# Tuning a minibinder against RecX

The target is the regulatory protein RecX from Chloroflexota.

Target sequence: MRKLTDDATPQHCLNVAYHYLTYRARSEVELRQYLHKRGFGDEVVGEIITRLKEQGLIDDVAFAQFWRDSRLSSKPRSKRLISQELKEKKVAEDTIKQVTNDIDDEESAYKLACCRVHMLAHLDYPDFQRRLSNYLAYRGFSYDVIRQTVSRLWKEKQSRT

Starting binder: MFSRRRRRRWIRFLAKLLAILLDPRERARRRRNRHHDRHHDDDEEELDEAIKILFKRLKKFLQ

A model of the two together, with the target as the first chain:
């Protein structure tokens, strides 16, 4: 049974939270669930969450922006996949919508496809389509986006020859 | 491609956390509790490791 003073218990909880944040930014719910898993009660966890918000270390909008930016970098994922990942991190639906609404899947798929297209330049259309479509599907893009991207890059390939 | 804006966000977050962990007032507060908390020595060692991790990550981003 825990016999810590009020000062010791909140400070220990805060130290555990600081350490958890060294690995990456966290959502509020993700941190709350972790601290409960570590054995801290609702009152102490609420106090620490409030303090971390005041310090600017917990902010779900900022977390979602960090996550989105990471997932859109050199090998972009689709809007749907990023939204699903943010749901798994327990970010509120309104926040997910706010940070993902302006994601352009056509632009993202084109950027991702350009990383691969030089390796496919020698293929006829059926093989080009199949290989590129599978690559884009793995990153969560819809059929319509994939179809548009493959068609666009095929036309660009024909224009260069 | 990694934008300078995204990199700046990560650097600011890591630097802010590092500054908090190194703050003498926060360190003094943690030391006040060592007689009442059997986790204190483990907490201090764990936080020292966290500081090392943060320095390593910041160094990597600033290369």
């Amino acid at each position: 049974m825990r016999k810590l003073t009020d000062d010791a218990t909140p400070q220990h909880c805060l130290n555990v939270a600081y350490h958890y944040l060294t690995y990456r930014a966290r959502s509020e719910v993700e941190l709350r669930q972790y601290l409960h898993k570590r054995g801290f009660g609702d009152e102490v966890v609420g106090e620490i969450i409030t303090r971390l918000k005041e310090q600017g270390l917990i902010d779900d909008v900022a977390f979602a922006q960090f996550w989105r930016d990471s997932r859109l970098s050199s090998k972009p994922r689709s809007k749907r996949l990023i939204s699903q990942e943010l749901k798994e991190k327990k970010v509120a639906e309104d926040t997910i919508k706010q940070v993902t609404n302006d994601i352009d899947d056509e632009e993202s798929a084109y950027k991702l496809a350009c990383c691969r297209v030089h390796m496919l330049a020698h293929l006829d259309y059926p093989d080009f389509q199949r290989r590129l479509s599978n690559y884009l599907a793995y990153r969560g893009f819809s059929y319509d986006v994939i179809r548009q991207t493959v068609s666009r890059l095929w036309k660009e390939k024909q224009s260069r020859t | 491609m990694f934008s300078r804006r995204r990199r700046r966000r990560w650097i600011r977050f890591l630097a802010k956390l590092l500054a908090i962990l190194l703050d003498p007032r926060e360190r003094a507060r943690r030391r006040r509790n060592r007689h009442h908390d059997r986790h204190h020595d483990d907490d201090e060692e764990e936080l020292d490791e966290a500081i090392k991790i943060l320095f390593k990550r910041l160094k990597k981003f600033l290369q």

All structures and binding effects here are computed, not measured.

## The binder's N-terminus and first two helices

F2P changes a binder loop residue that has no lasting hold on the target. Which is predicted to bind more tightly, this variant or the starting design?

Prediction: Neither; they look equivalent. P2 rests against the target's D69 and L72, and binder R5 gains a salt bridge to D69, to no net benefit. F2 stays.

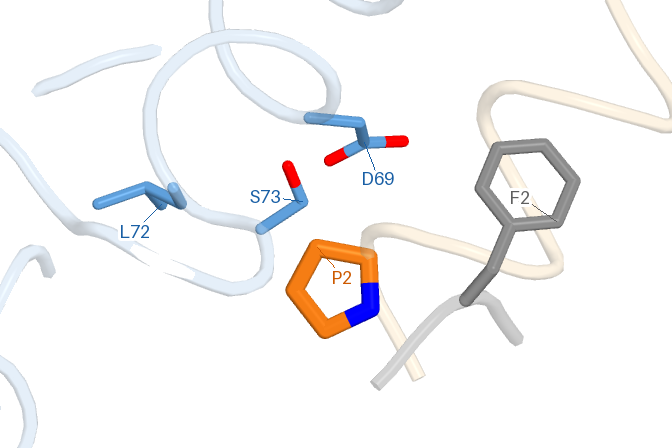
F2P near target D69, L72 and S73, with the old binder overlaid on the new pose; the old side chain is gray, the new one orange and target residues blue. In every panel, a dashed line is a polar contact in that particular model; the description keeps to bonds found in a majority of the models.

L17I changes a helix 1 leucine nestled among the target's Y18, L21, T22 and L57. Is this variant expected to bind worse than the best design so far?

Prediction: Yes, worse. The binder has no reliable placement, so L17 stays. Isoleucine is just as hydrophobic but branches nearer the backbone, which suggests that shape matters in this patch.

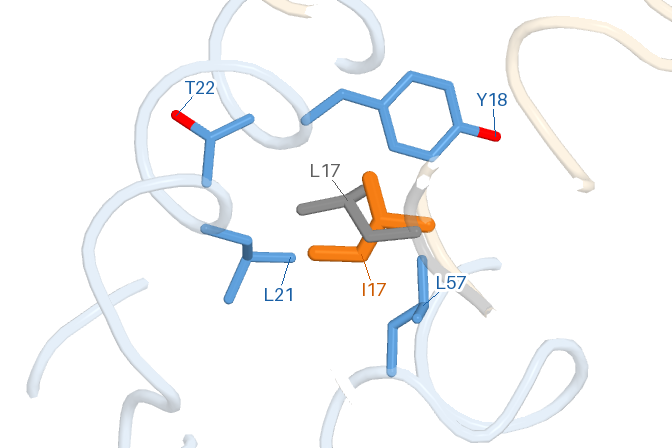
L17I with target Y18, L21, T22 and L57.

In helix 2, R30Q replaces an arginine lying against the target's Q11. Does it improve predicted affinity?

Prediction: No, affinity is steady. Q30 keeps that contact and hydrogen-bonds to target N15, while binder E26 bonds to Q11. These exposed bonds may only replace bonds to water. R30 stays.

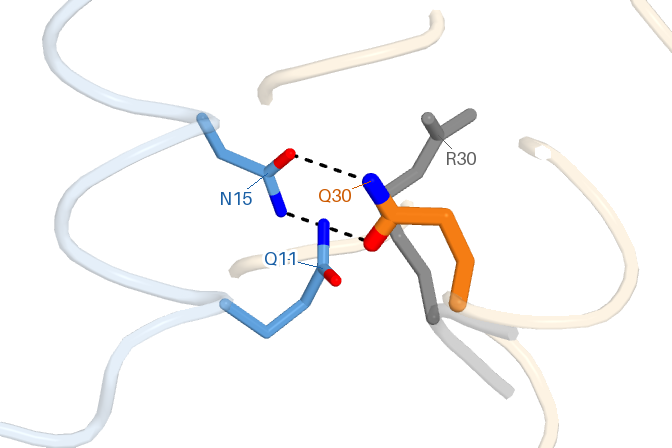
R30Q with target Q11 and N15.

## Facing the target's Q11 to Y23

The next variant combines K16L, A50Q and R57I. Binder K16 touches target L57, A50 grazes H19 and T22, and R57 lies along Y23 while hydrogen-bonding to T22's backbone. Is this a stronger or weaker candidate?

Prediction: Much weaker, it seems. No trustworthy pose emerges, and all three changes are dropped. Glutamine may crowd the space alanine occupied, but the blame cannot be assigned to one change.

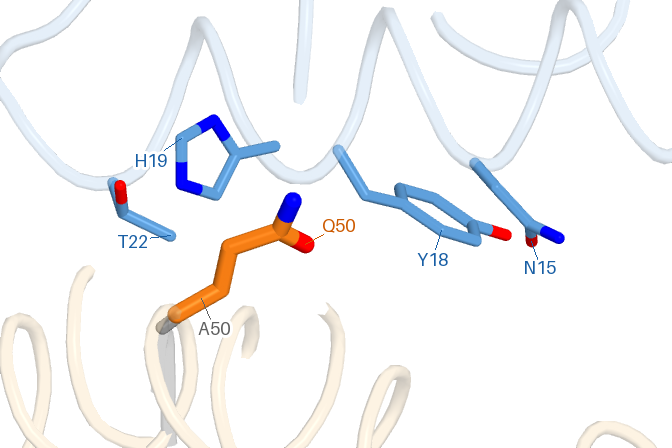
A50Q near target N15, Y18, H19 and T22, with the variant overlaid on the earlier pose.

E26Q and D43N each remove a negative charge. Binder E26 forms a salt bridge with target R51, and D43 touches and hydrogen-bonds to H12. Does the pair leave predicted binding intact?

Prediction: Yes, essentially untouched. Q26 loses hold of the target, while N43 touches and bonds to both H12 and N15. The loss and gain may cancel, or both may be minor. Neither change is kept.

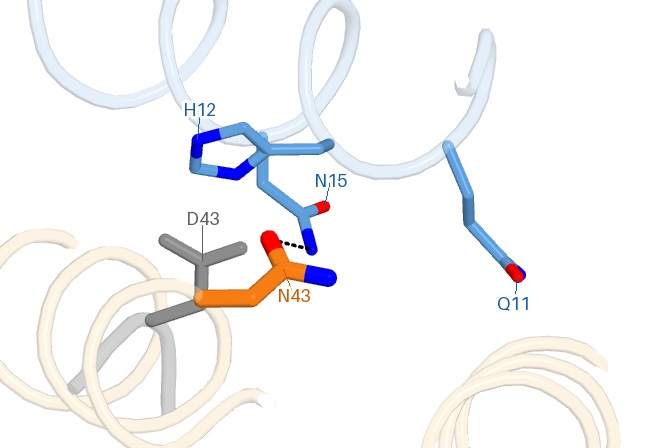
D43N with target Q11, H12 and N15.

R29W comes with H39S. Binder R29 hydrogen-bonds to target Q11 and sits near the like charge of R51, while the loop residue H39 brushes H12. Which should bind more tightly, this variant or the best design so far?

Prediction: The best design so far, by a wide margin. The variant's placement is uncertain, and it is discarded. A bulky, rigid tryptophan may suit this polar spot poorly, though H39S could also contribute.

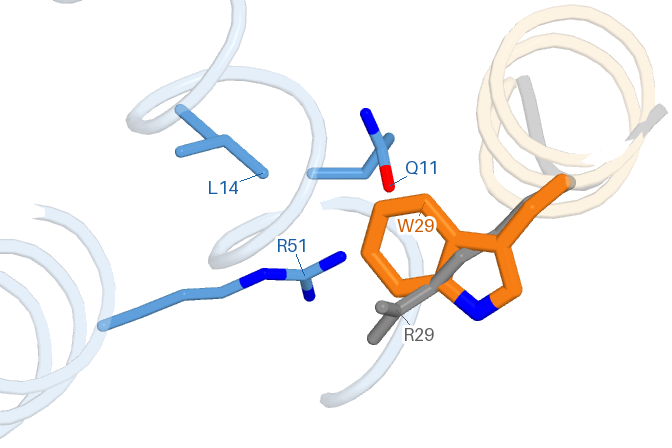
R29W near target Q11, L14 and R51, with the variant overlaid on the earlier pose.

L47K and L54F change two helix 3 leucines, which lean on the target's N15 and T22 respectively. Is modelled binding worse?

Prediction: Yes, far worse. There is no dependable pose, and both leucines stay. A new charge and a larger ring could each disturb how helix 3 sits, and this variant cannot separate them.

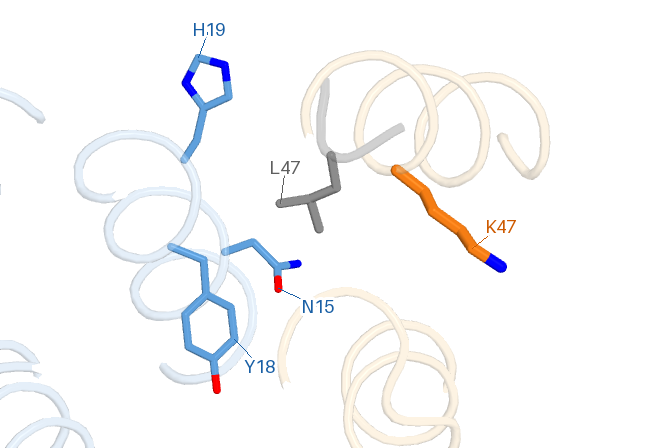
L47K near target N15, Y18 and H19, with the variant overlaid on the earlier pose.

## Beside the target's D69 and S73

R6A shortens a helix 1 arginine that rests against target D69. Does predicted affinity improve?

Prediction: Yes, it improves, and R6A is carried forward. A6 still touches D69, so the contacts do not explain the gain. Alanine favors helices, and removing a charge from this arginine-rich stretch may ease repulsion within the binder.

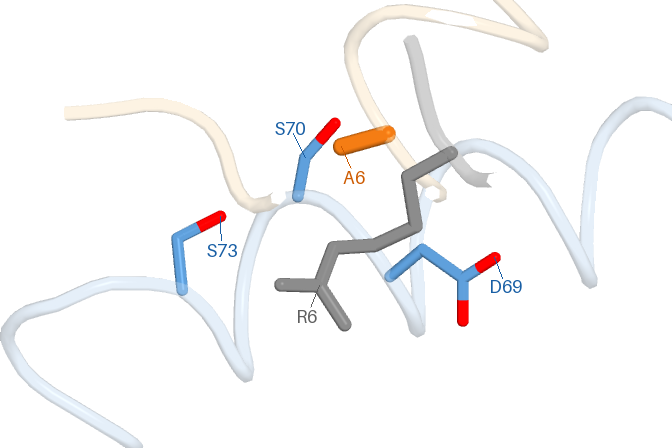
R6A with target D69, S70 and S73.

With A6 in place, F2P is tried again. Binder F2 now skims the target's S70 and S73. Is the variant a stronger or weaker candidate?

Prediction: Neither; it seems equivalent. P2 makes only glancing contact with S73, suggesting that the aromatic ring contributes little here. The change is not kept.

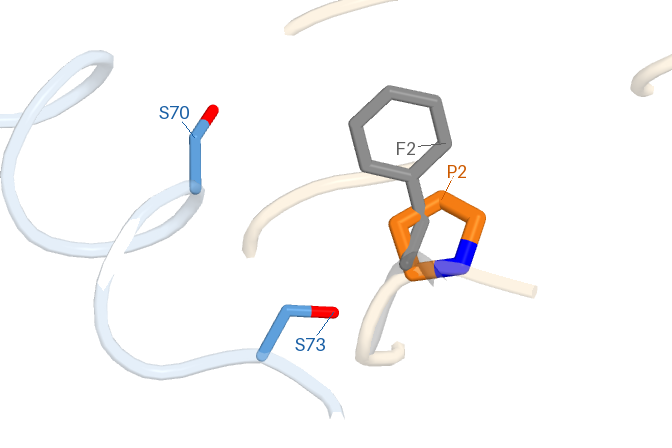
F2P with target S70 and S73.

F2S puts a small polar residue in place of that same lightly touching phenylalanine. Does it leave predicted binding intact?

Prediction: Yes, essentially untouched. S2 settles against target L72. Such different side chains probably perform alike because this end of the binder carries little of the interface. F2 remains.

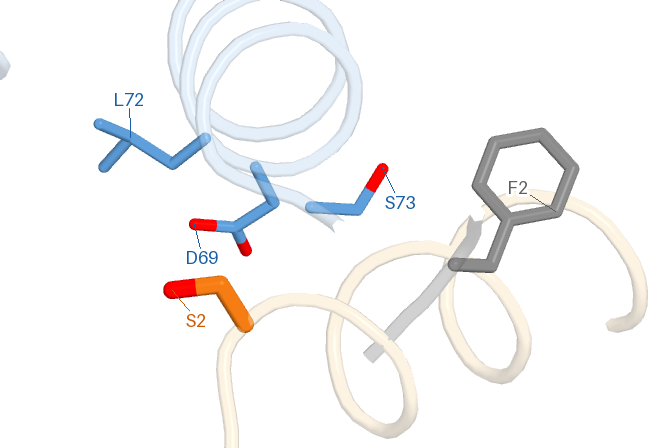
F2S near target D69, L72 and S73, with the old binder overlaid on the new pose.

## Around the target's T22, R24 and L57

L54F now appears alone, enlarging the helix 3 leucine that meets target T22. Which is expected to bind more tightly, the variant or the best design so far?

Prediction: The best design so far, which keeps L54. F54 still meets T22 and binder N33 gains contact with Q11, but binder L47 loses N15. The ring may nudge helix 3 out of position, and may account for part of the earlier L47K and L54F result.

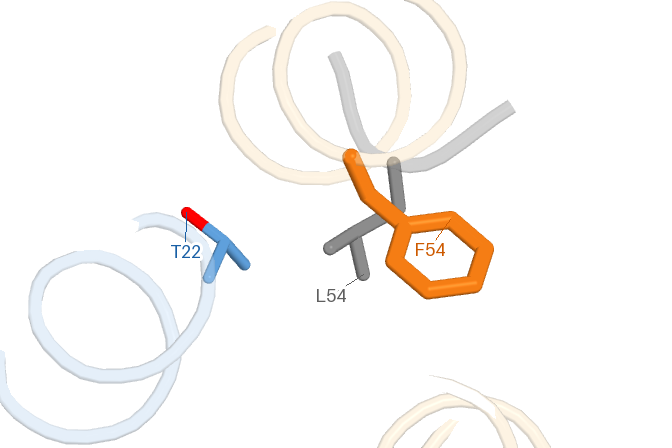
L54F with target T22.

W10Q replaces a helix 1 tryptophan lying against the target's Y23, R24 and F66. Is this variant predicted to bind worse?

Prediction: No, it's better, and it becomes the best design so far. Q10 keeps the contacts with R24 and F66 and hydrogen-bonds to the backbone of Y23. A slim amide probably satisfies that backbone more readily than a bulky ring does.

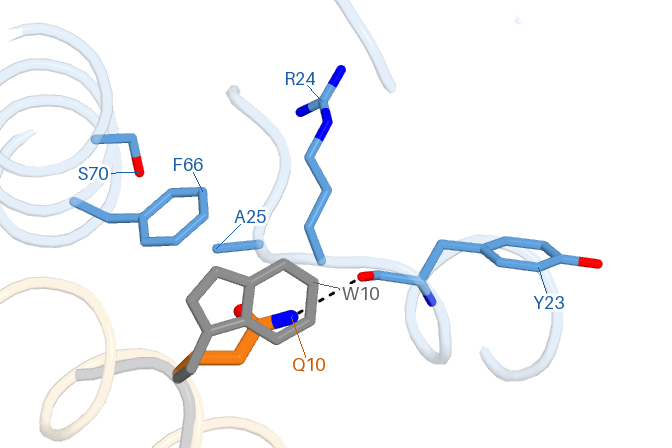
W10Q with target Y23, R24, A25, F66 and S70.

K16R swaps one positive side chain for another in helix 1. The lysine now touches target G56 and L57 and hydrogen-bonds to G56's backbone. Does modelled affinity improve?

Prediction: No, it holds steady. R16 touches both residues without the hydrogen bond, and binder S3 picks up target S73. Either long side chain seems able to cover this spot, and K16 stays.

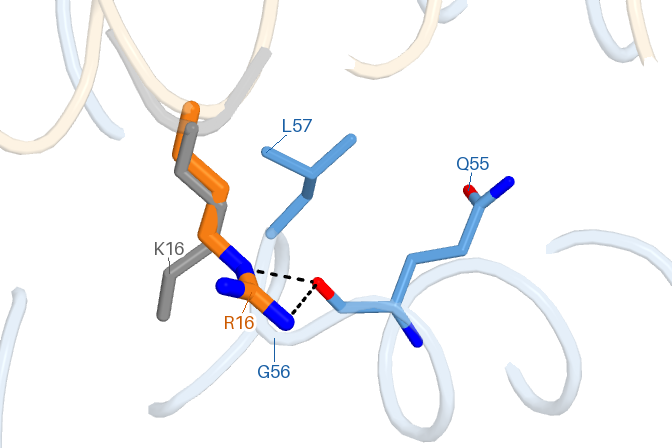
K16R with target Q55, G56 and L57.

N33D is paired with L54I. Binder N33, in helix 2, touches and hydrogen-bonds to target Q11, while L54 sits against T22. Does this make a stronger or weaker candidate?

Prediction: Neither, it seems, so the pair is left behind. D33 only brushes Q11, and I54 keeps T22. Binder D43 trades target H12 for N15, and both D43 and E46 form salt bridges with target R2. Position 54 appears to tolerate a leucine-sized side chain better than a ring.

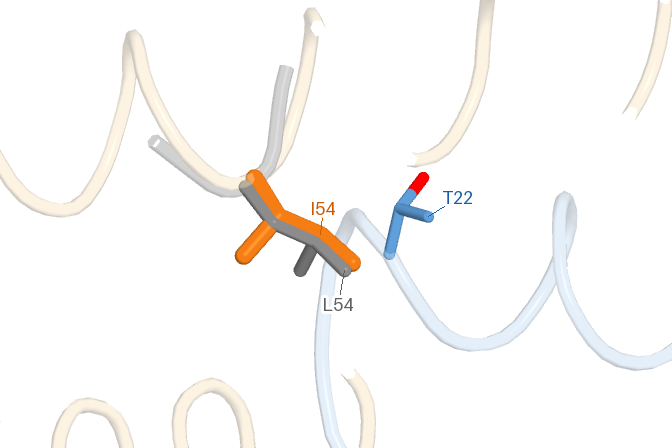
L54I with target T22.

F2P returns, this time alongside A6 and Q10, with binder F2 just grazing target S73. Is predicted binding left intact?

Prediction: Yes, essentially unchanged. P2 grazes S73 too, which again points to a peripheral position. F2 is retained.

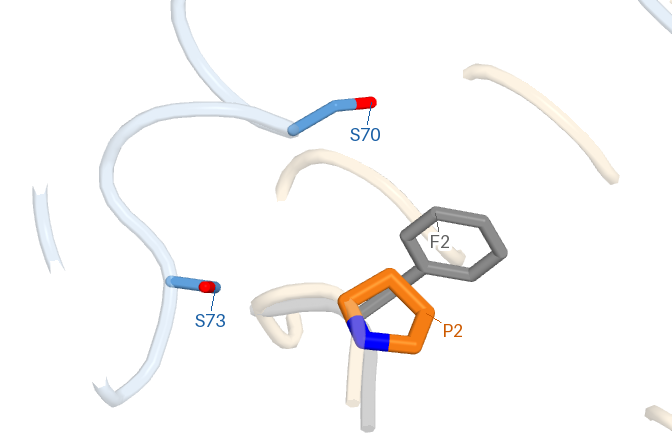
F2P with target S70 and S73.

## Along the binder's third helix

L47Q makes a polar residue of the leucine now resting on the target's N15 and Y18. Which should bind more tightly, this variant or the best design so far?

Prediction: Neither; they look alike. Q47 gives up that packing for a hydrogen bond to N15, apparently an even trade at a partly polar site. L47 stays.

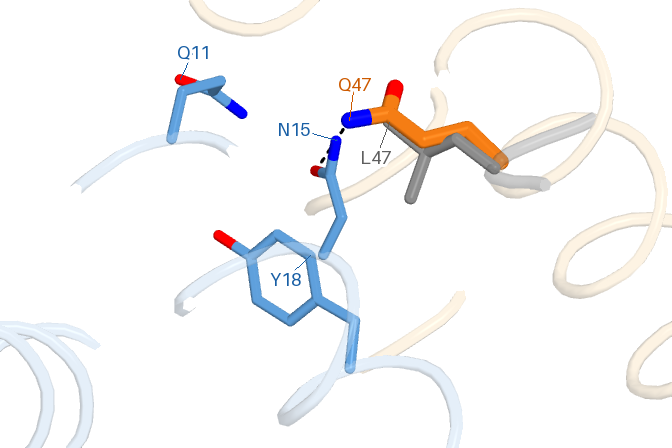
L47Q with target Q11, N15 and Y18.

A50S comes with R57I. Binder A50 touches target H19, while R57 lies along Y23 and hydrogen-bonds to the backbones of T22 and Y23. Is modelled binding worse?

Prediction: No, it's better, and both changes are kept. S50 touches T22 and hydrogen-bonds to H19 and T22, whereas I57 only skims T22. Elsewhere, binder H39 meets H12, D43 bonds to N15 and E46 to H19, while L17 loses T22 and L47 loses Y18.

A small hydroxyl may fit where glutamine would crowd, though neither change is tested alone. Since R57I also appeared in the much weaker variant with K16L and A50Q, it is evidently not always damaging.

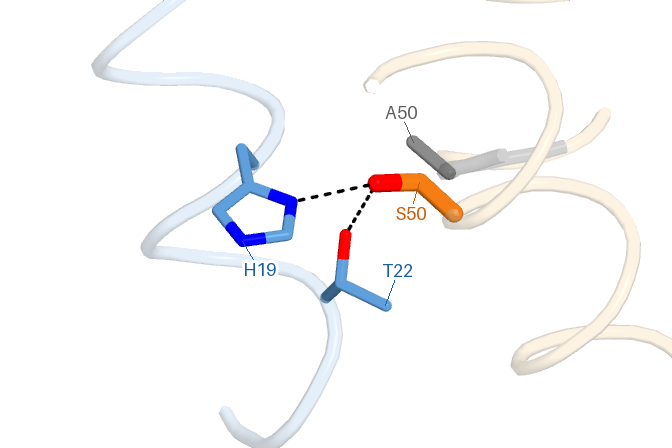
A50S with target H19 and T22.

D43N, F55S and I57R arrive together. Binder D43 touches and hydrogen-bonds to target H12 and N15, F55 has no consistent target contact, and I57 skims T22. Does predicted affinity improve?

Prediction: Yes, and all three are adopted. N43 touches target Q11 and makes a backbone hydrogen bond with N15, S55 stays clear of the target, and R57 regains Y23 and its bonds to the T22 and Y23 backbones.

Binder L14 and L17 gain T22 and E46 bonds to H12, while K16 loses packing with G56, I20 with Y18, and E26 a bond to Y18. The restored arginine plausibly helps, but no single change can be credited.

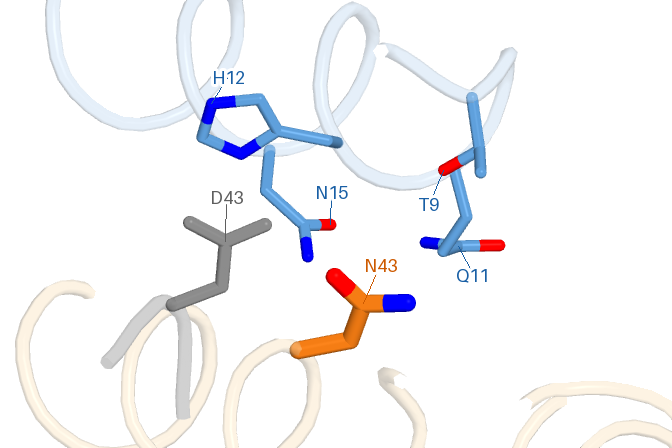
D43N with target T9, Q11, H12 and N15.

## What RecX wants from a binder

That last variant is the best overall and is predicted to bind far better than the start, with a confidently modelled interface. It carries R6A, W10Q, D43N, A50S and F55S.

Final binder: MFSRRARRRQIRFLAKLLAILLDPRERARRRRNRHHDRHHDDNEEELDESIKILSKRLKKFLQ

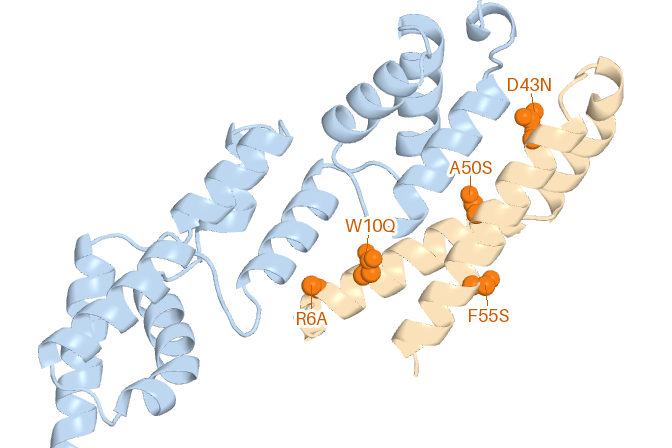
The final complex, with the target pale blue, the binder pale orange and side chains that differ from the start as orange spheres.

The predictions favor a hydrophobic core in which binder F13, L17, I20 and L21 cover the patch formed by target Y18, L21, A25 and L57. Of these only position 17 is tested, and it prefers leucine to isoleucine. Nearby, binder position 54 suits a medium aliphatic side chain against T22.

Around that core, the models favor hydrogen bonds to the target's backbone, from binder Q10 to Y23 and R57 to T22 and Y23. They prefer alanine to arginine at binder position 6, while R9 supplies a salt bridge to target D69. Polar N43 and E46 meet the target's Q11, H12 and N15. Position 50 seems best kept small, although S50's hydrogen bonds are not evident in the final model. Positions 2, 30 and 47 tolerate some variation without predicted gain.

The predictions argue against isoleucine at binder position 17 and large rings at 10 and 54. Tryptophan at 29, lysine at 47, leucine at 16 and glutamine at 50 also deserve caution, though each appears only in a combination predicted to bind far worse.